The target is ribosome hibernation promoting factor from Betaproteobacteria, possibly one domain of it, and the binder is an 80-residue miniprotein.

Target sequence: MNLKINSRHVEVTPGMREHLEAGFAKIRKHFDHVIDASAFLIVDKAKEKDLRQTAEITIHLKGKELFAQAHHSDLYHAMDAVVDKLERQVVKHKEKIQDHHHEKHLD

Starting binder, the first reference: QNELDDELYDRYLTLFNKLSDKIQDALDEAIDNDDDDKSDELIKLLKAARQAARGGYSKSAREMEKELNEARAELKAIAQ

Every structure and every verdict below is computed, drawn from a model's own scoring of the interface, and none has been measured in a laboratory.

## Step 1: Lys47, Arg50 and Tyr57

Three swaps arrive together: phenylalanine in place of Lys47, glutamine in place of Arg50 and phenylalanine in place of Tyr57. On the binder's second helix, Lys47 lies against the target's Glu65 and Phe67, with a salt bridge to Glu65. Arg50 touches Glu56, Phe67 and Gln69, with a salt bridge to Glu56. Tyr57, in a loop, rests on the target's Arg8.

The set is predicted to be strongly deleterious, so the reference stays. Phe47 keeps only Phe67, Gln50 gains a hydrogen bond to Gln69, and Phe57 has no steady partner. Hydrogen bonds from the binder's Asp21 and Arg54 also vanish, which suggests a wider disturbance, though no single swap can be blamed.

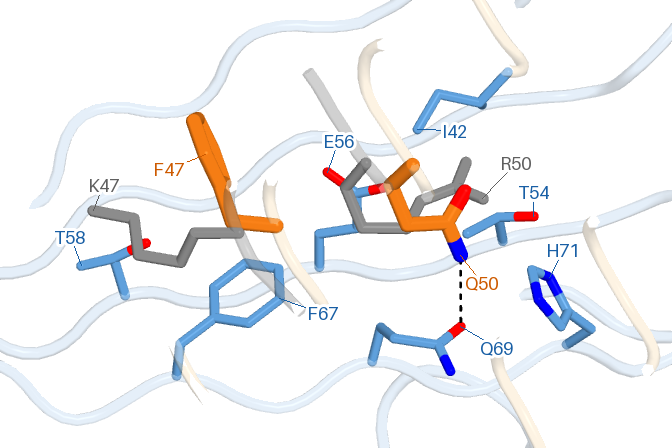
Glutamine in place of Arg50 and phenylalanine in place of Lys47, near the target's Glu56, Phe67 and Gln69; old side chains are gray, new ones orange and target residues blue. These views use one predicted model apiece and draw its polar contacts as dashes; the discussion ignores those that don't recur across predictions.

## Step 2: Gln24 and Ile43

Methionine comes in place of Gln24, and valine in place of Ile43. Gln24, on the first helix, lies against the target's Ala68 and Lys85, and its side chain hydrogen-bonds to the backbone of Gln69. Ile43, on the second helix, makes only light contact around Phe67.

By the model, this version is less likely to bind, and the reference stands. Met24 still covers Ala68 and Lys85 but loses the hydrogen bond, while Val43 changes little. A likely reason is that methionine's side chain cannot replace glutamine's polar link to Gln69.

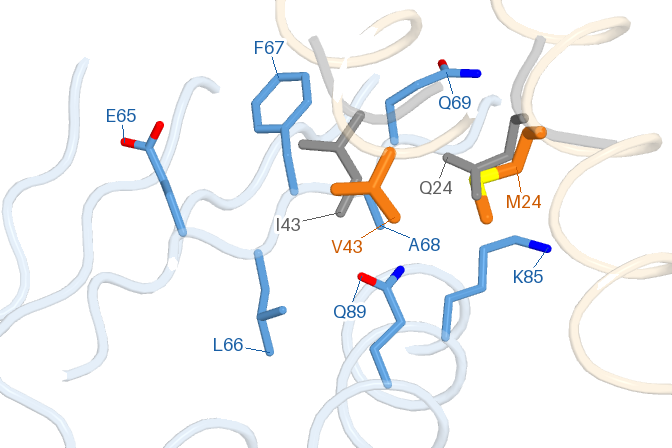
Methionine in place of Gln24 and valine in place of Ile43, near the target's Ala68, Gln69 and Lys85.

## Step 3: Asp32 and Asp34

Tyrosine takes the place of Asp32, near the end of the first helix, and alanine the place of Asp34, in the loop that follows. Each aspartate forms a salt bridge with a basic target residue: Asp32 with Arg88, Asp34 with Lys92.

The predicted effect is strongly negative, and the reference is unchanged. The model no longer settles on a trustworthy placement for the binder, so there are no new contacts to read. Losing two negative charges opposite a basic patch probably contributes.

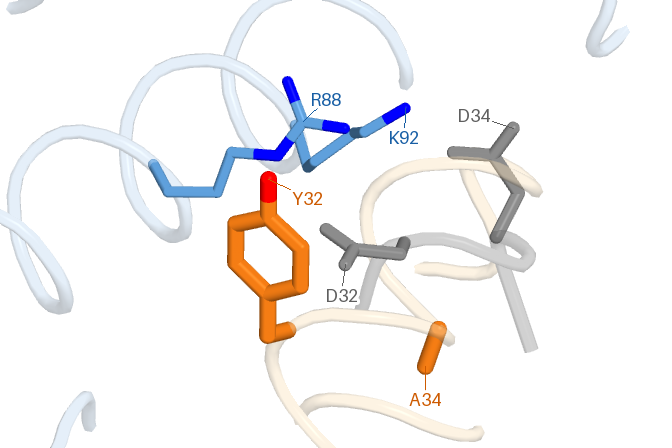
Tyrosine in place of Asp32 and alanine in place of Asp34, laid onto the earlier design's pose, near the target's Arg88 and Lys92.

## Step 4: Leu46 and Arg50

Phenylalanine stands in place of Leu46, and glutamate in place of Arg50. Leu46, on the second helix, covers the target's Phe67 and Gln69; its neighbor Arg50 has the salt bridge to Glu56 described earlier.

This pair is predicted to weaken binding, and the reference holds. Phe46 reaches Glu56 as well as Phe67 and Gln69, but the binder's Asn17 and Gln24 lose contacts on the other helix. Glu50 now sits close to Glu56, and repulsion between the two negative charges is a plausible cost.

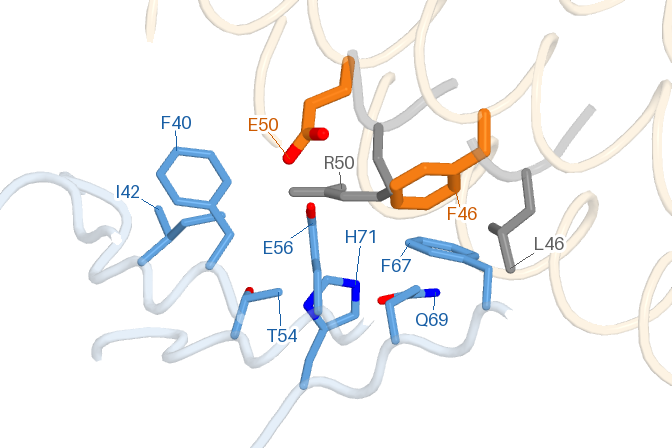
Glutamate in place of Arg50 and phenylalanine in place of Leu46, near the target's Glu56, Phe67 and Gln69.

## Step 5: Ser20 and Ile31

Asparagine replaces Ser20, and valine comes in place of Ile31, both on the first helix. Ser20 hydrogen-bonds to the target's Gln69 through its own backbone. Ile31 lies against Gln89 and Lys92.

The pair is predicted to be beneficial, and this version becomes the reference. Asn20 keeps the same backbone hydrogen bond, and Val31 touches Arg88 as well as Gln89 and Lys92. These small differences don't really explain the gain, nor do they show which swap brings it.

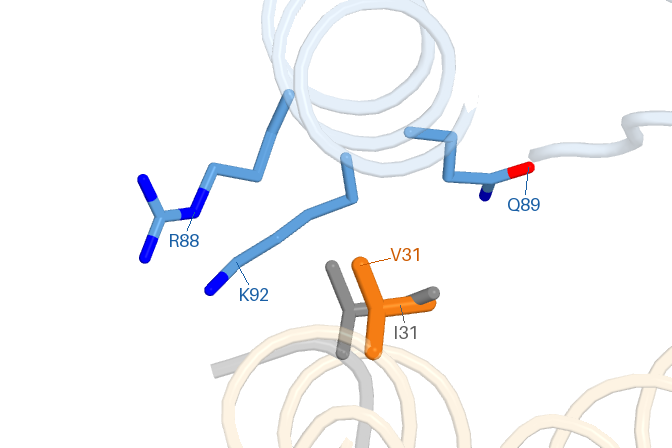
Valine in place of Ile31, near the target's Arg88, Gln89 and Lys92.

## Step 6: Asp32, Lys47 and Arg50

Glutamate comes in place of Asp32, methionine in place of Lys47 and alanine in place of Arg50. In the reference, Asp32 pairs with the target's Arg88, Lys47 with Glu65 and Arg50 with Glu56.

The trio is more likely to bind, by the model, and is carried forward as the new reference. Glu32 keeps the salt bridge to Arg88. Met47 and Ala50 give up theirs, and both now rest on Phe67. Perhaps uncharged side chains suit that aromatic surface, but the three swaps can't be separated.

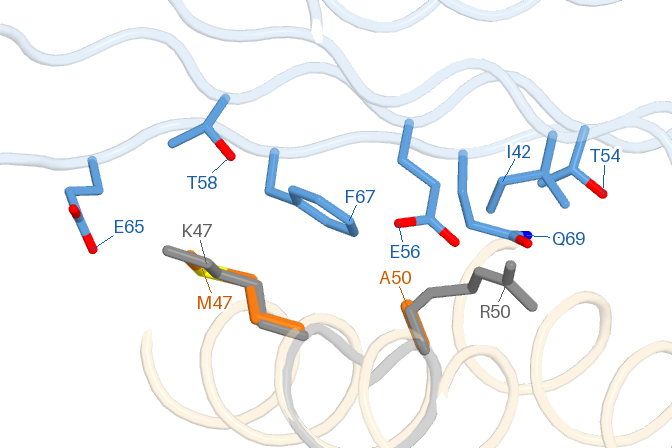
Alanine in place of Arg50 and methionine in place of Lys47, near the target's Glu56, Glu65 and Phe67.

## Step 7: Asp10, Ile43 and Leu46

Glutamate is placed at both Asp10 and Ile43, and asparagine in place of Leu46. Asp10, on the first helix, touches the target's Ala46. On the second, Ile43 lies against Leu66, and Leu46 against Phe67 and Gln69.

Binding is predicted to weaken sharply, so the reference remains. Glu43 gains a salt bridge with Lys64, but Asn46 keeps only Phe67 and Glu10 finds no steady contact. The likeliest cost is polar side chains replacing greasy ones beside Leu66 and Phe67.

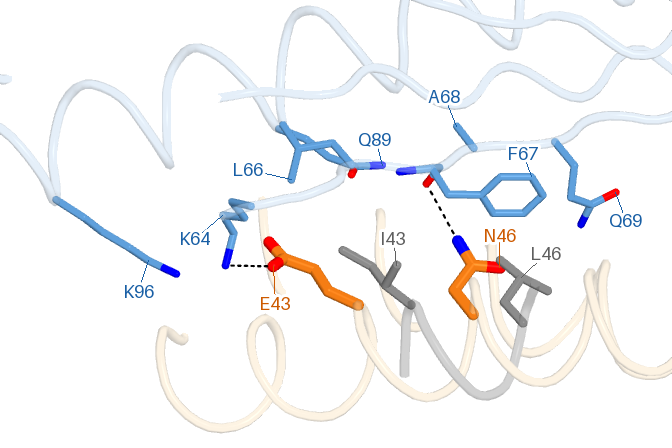
Glutamate in place of Ile43 and asparagine in place of Leu46, near the target's Lys64, Leu66 and Phe67.

## Step 8: Asp10 and Tyr57

Glutamate again comes in place of Asp10, this time with glutamine in place of Tyr57. Asp10 touches the target's Ala46, and Tyr57 rests on Arg8.

The predicted effect is neutral, and the reference is kept. Glu10 shifts to Lys45, while Gln57 has no steady contact. Both positions look tolerant, which suggests that Glu10 was not the main problem in the previous step.

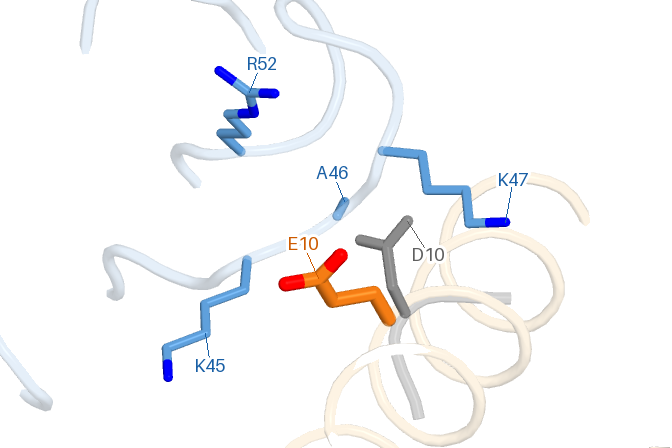
Glutamate in place of Asp10, near the target's Lys45 and Ala46.

## Step 9: Gln24 and Asp28

Tyrosine replaces Gln24, and threonine comes in place of Asp28, one helical turn further along. Gln24 touches the target's Ala68 and Lys85 and hydrogen-bonds to the backbone of Gln69; Asp28 forms a salt bridge with Lys85.

This is predicted to be strongly deleterious, and the reference stays. Tyr24 keeps Lys85 but loses Ala68 and the hydrogen bond, and Thr28 has no steady contact. Asp21 also loses its hydrogen bonds to Gln69 and His71. The bulky ring may fit poorly where glutamine sat.

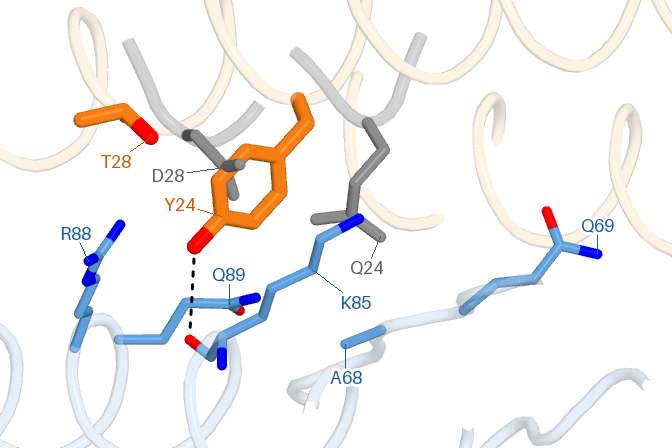
Tyrosine in place of Gln24 and threonine in place of Asp28, near the target's Ala68, Gln69 and Lys85.

## Step 10: Asn17, Asn20 and Gly56

Alanine comes in place of both Asn17 and Gly56, and serine returns in place of Asn20. Asn17, on the first helix, touches and hydrogen-bonds to the target's His71. Asn20 uses its backbone to reach Gln69, and Gly56 has no steady contact.

The model expects weaker binding, so the reference stands. Ala17 touches Leu51 and His71 but cannot make the side-chain hydrogen bond, a likely part of the loss. Ser20 keeps its backbone link, and the binder's Lys18 gains a salt bridge with Glu48.

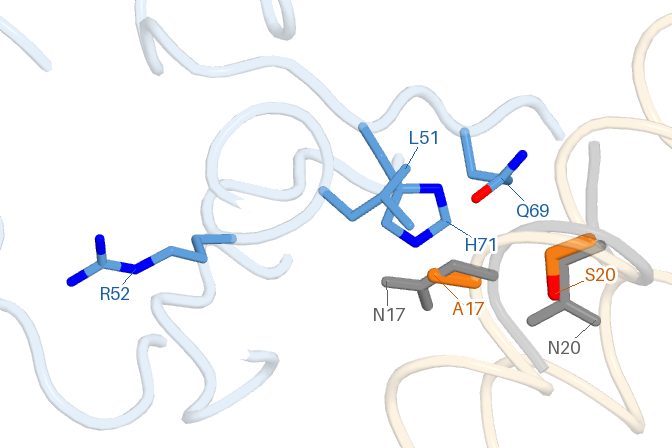
Alanine in place of Asn17 and serine in place of Asn20, near the target's Leu51, Gln69 and His71.

## Step 11: Asn17, Gln24 and Asp34

Histidine comes in place of Asn17, leucine in place of Gln24 and arginine in place of Asp34. The old residues reach the target's His71, the Ala68 to Lys85 area and Lys92, respectively, the last through a salt bridge.

The combination is predicted to be strongly deleterious; the reference doesn't change. His17 still touches His71 but hydrogen-bonds to Asp44, Leu24 loses the link to Gln69's backbone, and Arg34 pairs with Asp99 instead. Putting a positive charge where a negative one faced Lys92 is a probable cost, among others.

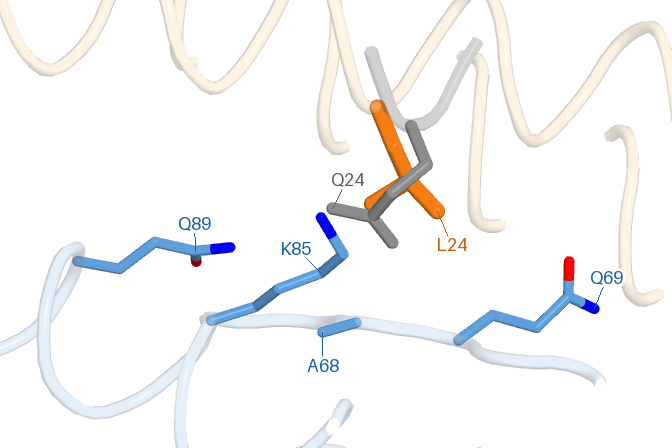
Leucine in place of Gln24, near the target's Ala68, Gln69 and Lys85.

## Step 12: Asp36 and Leu46

Tyrosine comes in place of Asp36, at the start of the second helix, and glutamine in place of Leu46. Asp36 forms a salt bridge with the target's Lys96, and Leu46 covers Phe67 and Gln69.

By the model, this version is far less likely to bind, and the reference survives. Tyr36 touches Lys92 and Lys96 without the salt bridge, and Gln46 touches the same residues as leucine did. Glu32 also loses its pairing with Arg88. Weaker charge pairing with the basic patch is a reasonable suspect.

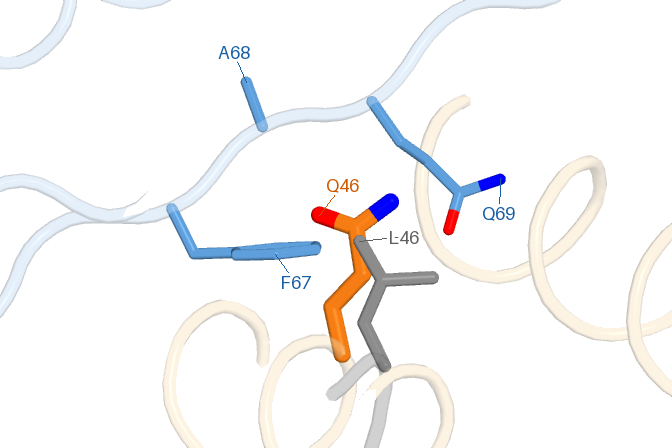
Glutamine in place of Leu46, near the target's Phe67, Ala68 and Gln69.

## Step 13: Met47 and Ala50

Serine comes in place of Met47, and valine in place of Ala50. Both old residues rest on the target's Phe67.

The predicted effect is negative, and the reference is retained. Ser47 still touches Phe67, and Val50 spreads to Glu56 and Gln69 too, so more contact at this position does not bring a better prediction. Serine, small and polar, may simply cover the aromatic ring less well than methionine.

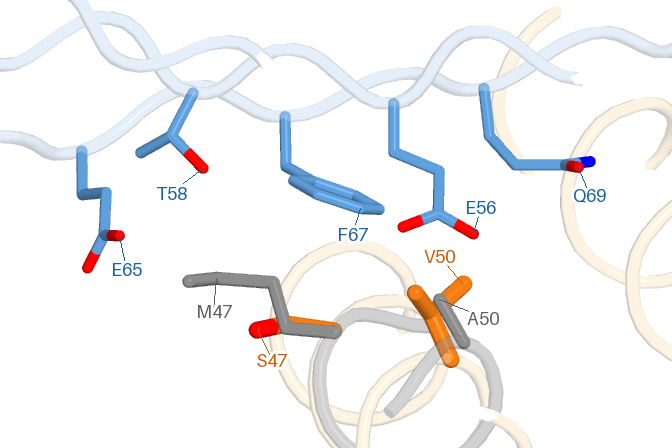
Valine in place of Ala50 and serine in place of Met47, near the target's Glu56, Phe67 and Gln69.

## Step 14: Asp28 and Tyr57

Asparagine comes in place of Asp28, and tryptophan in place of Tyr57. Asp28 has its salt bridge with the target's Lys85, and Tyr57 lies on Arg8.

The pair is predicted to be neutral, leaving the reference as it was. Asn28 keeps only a light touch on Lys85, and Trp57 little more on Arg8. It seems the charge at position 28 can be spared, at least in this combination.

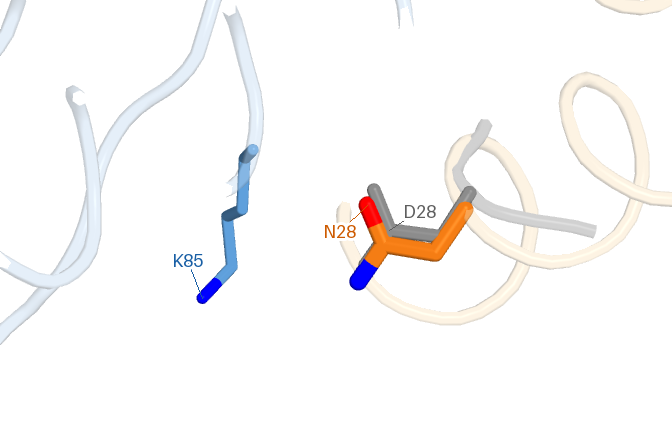
Asparagine in place of Asp28, near the target's Lys85.

## Step 15: Leu13 and Asp21

Valine replaces Leu13, and threonine comes in place of Asp21, both on the first helix. Leu13 touches the target's Asp44; Asp21 hydrogen-bonds to Gln69 and His71.

Little change is predicted, and the reference stays put. Val13 still touches Asp44, while Thr21 only grazes Leu51 and His71. Hydrogen bonds from Asn17 and Asn20 disappear, but the binder's Thr14 gains one to the backbone of Lys47. Such gains may offset the losses.

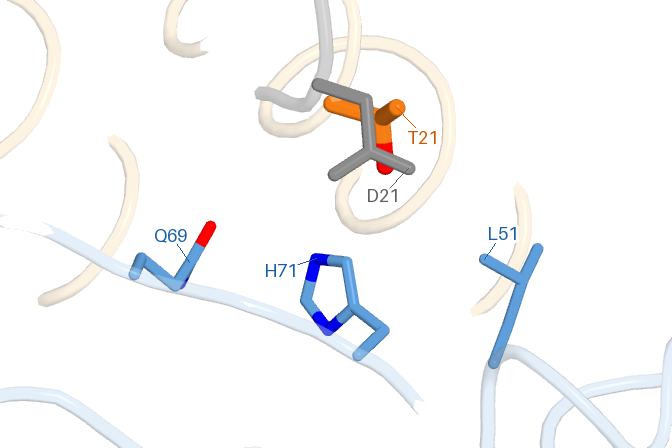
Threonine in place of Asp21, near the target's Leu51, Gln69 and His71.

## Step 16: Asp10, Gln24 and Leu27

Tryptophan comes in place of Asp10, tyrosine in place of Gln24 and histidine in place of Leu27, all on the first helix. Asp10 touches the target's Ala46, Gln24 makes its usual contacts with Ala68, Lys85 and Gln69, and Leu27 lightly meets Phe67 and Gln89.

Binding is predicted to be much weaker, and the reference is not replaced. Trp10 covers His9, Val43, Asp44 and Lys45, yet Tyr24 loses Ala68, and hydrogen bonds from Asn17, Asn20 and Asp21 to the target disappear. The large new side chains may disturb the fit of this helix.

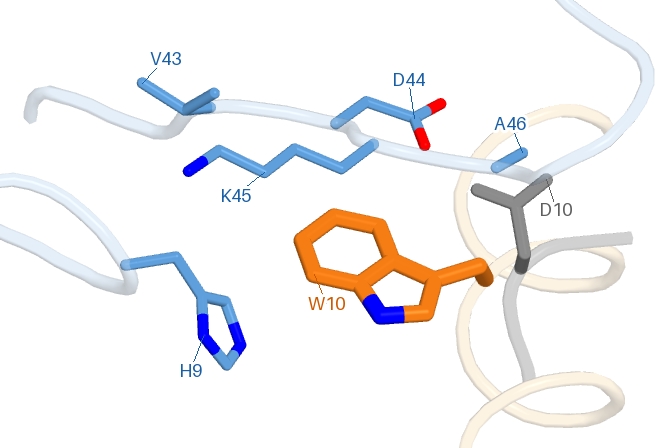
Tryptophan in place of Asp10, with the old binder laid onto the new pose, near the target's His9, Asp44 and Lys45.

## The final design

The best version is the one reached in step 6. It differs from the start by Asn20, Val31, Glu32, Met47 and Ala50, and is predicted to bind better, with a confidently modelled interface.

Final sequence: QNELDDELYDRYLTLFNKLNDKIQDALDEAVENDDDDKSDELIKLLMAAAQAARGGYSKSAREMEKELNEARAELKAIAQ

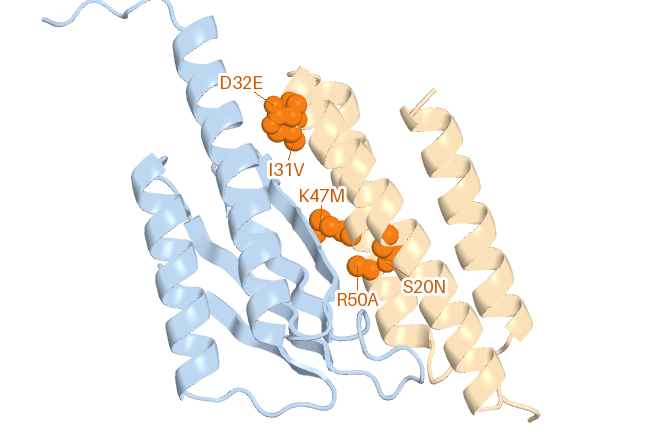
The whole final complex, with the target pale blue, the binder pale orange and the side chains that differ from the start shown as orange spheres.

## What this target wants from a binder

The predictions favor a two-helix surface with distinct zones. Toward the target's Arg88, Lys92 and Lys96, they favor acidic side chains at positions 32, 34 and 36. Glutamate serves at 32, while every version that removes the charge at any of the three fares much worse, always alongside another swap. Asp28 looks less critical.

Against Phe67, the model favors leucine at 46 and uncharged side chains at 47 and 50, with methionine and alanine the best pair seen. Phenylalanine, asparagine and glutamine at 46 all appear in weaker versions. Glutamate at 50, close to the target's Glu56, is best avoided.

On the first helix, Gln24 is worth keeping: methionine, leucine and tyrosine all lose its hydrogen bond to Gln69's backbone, and all fall in weaker versions. Asn17, which bonds to His71, also looks worth keeping, though its replacements were never tested alone. Positions 10, 21 and 57 tolerate some change, but tryptophan at 10 appears only in a much weaker combination. New contacts alone are a poor guide: several weaker versions gain them while losing hydrogen bonds or charge pairs elsewhere.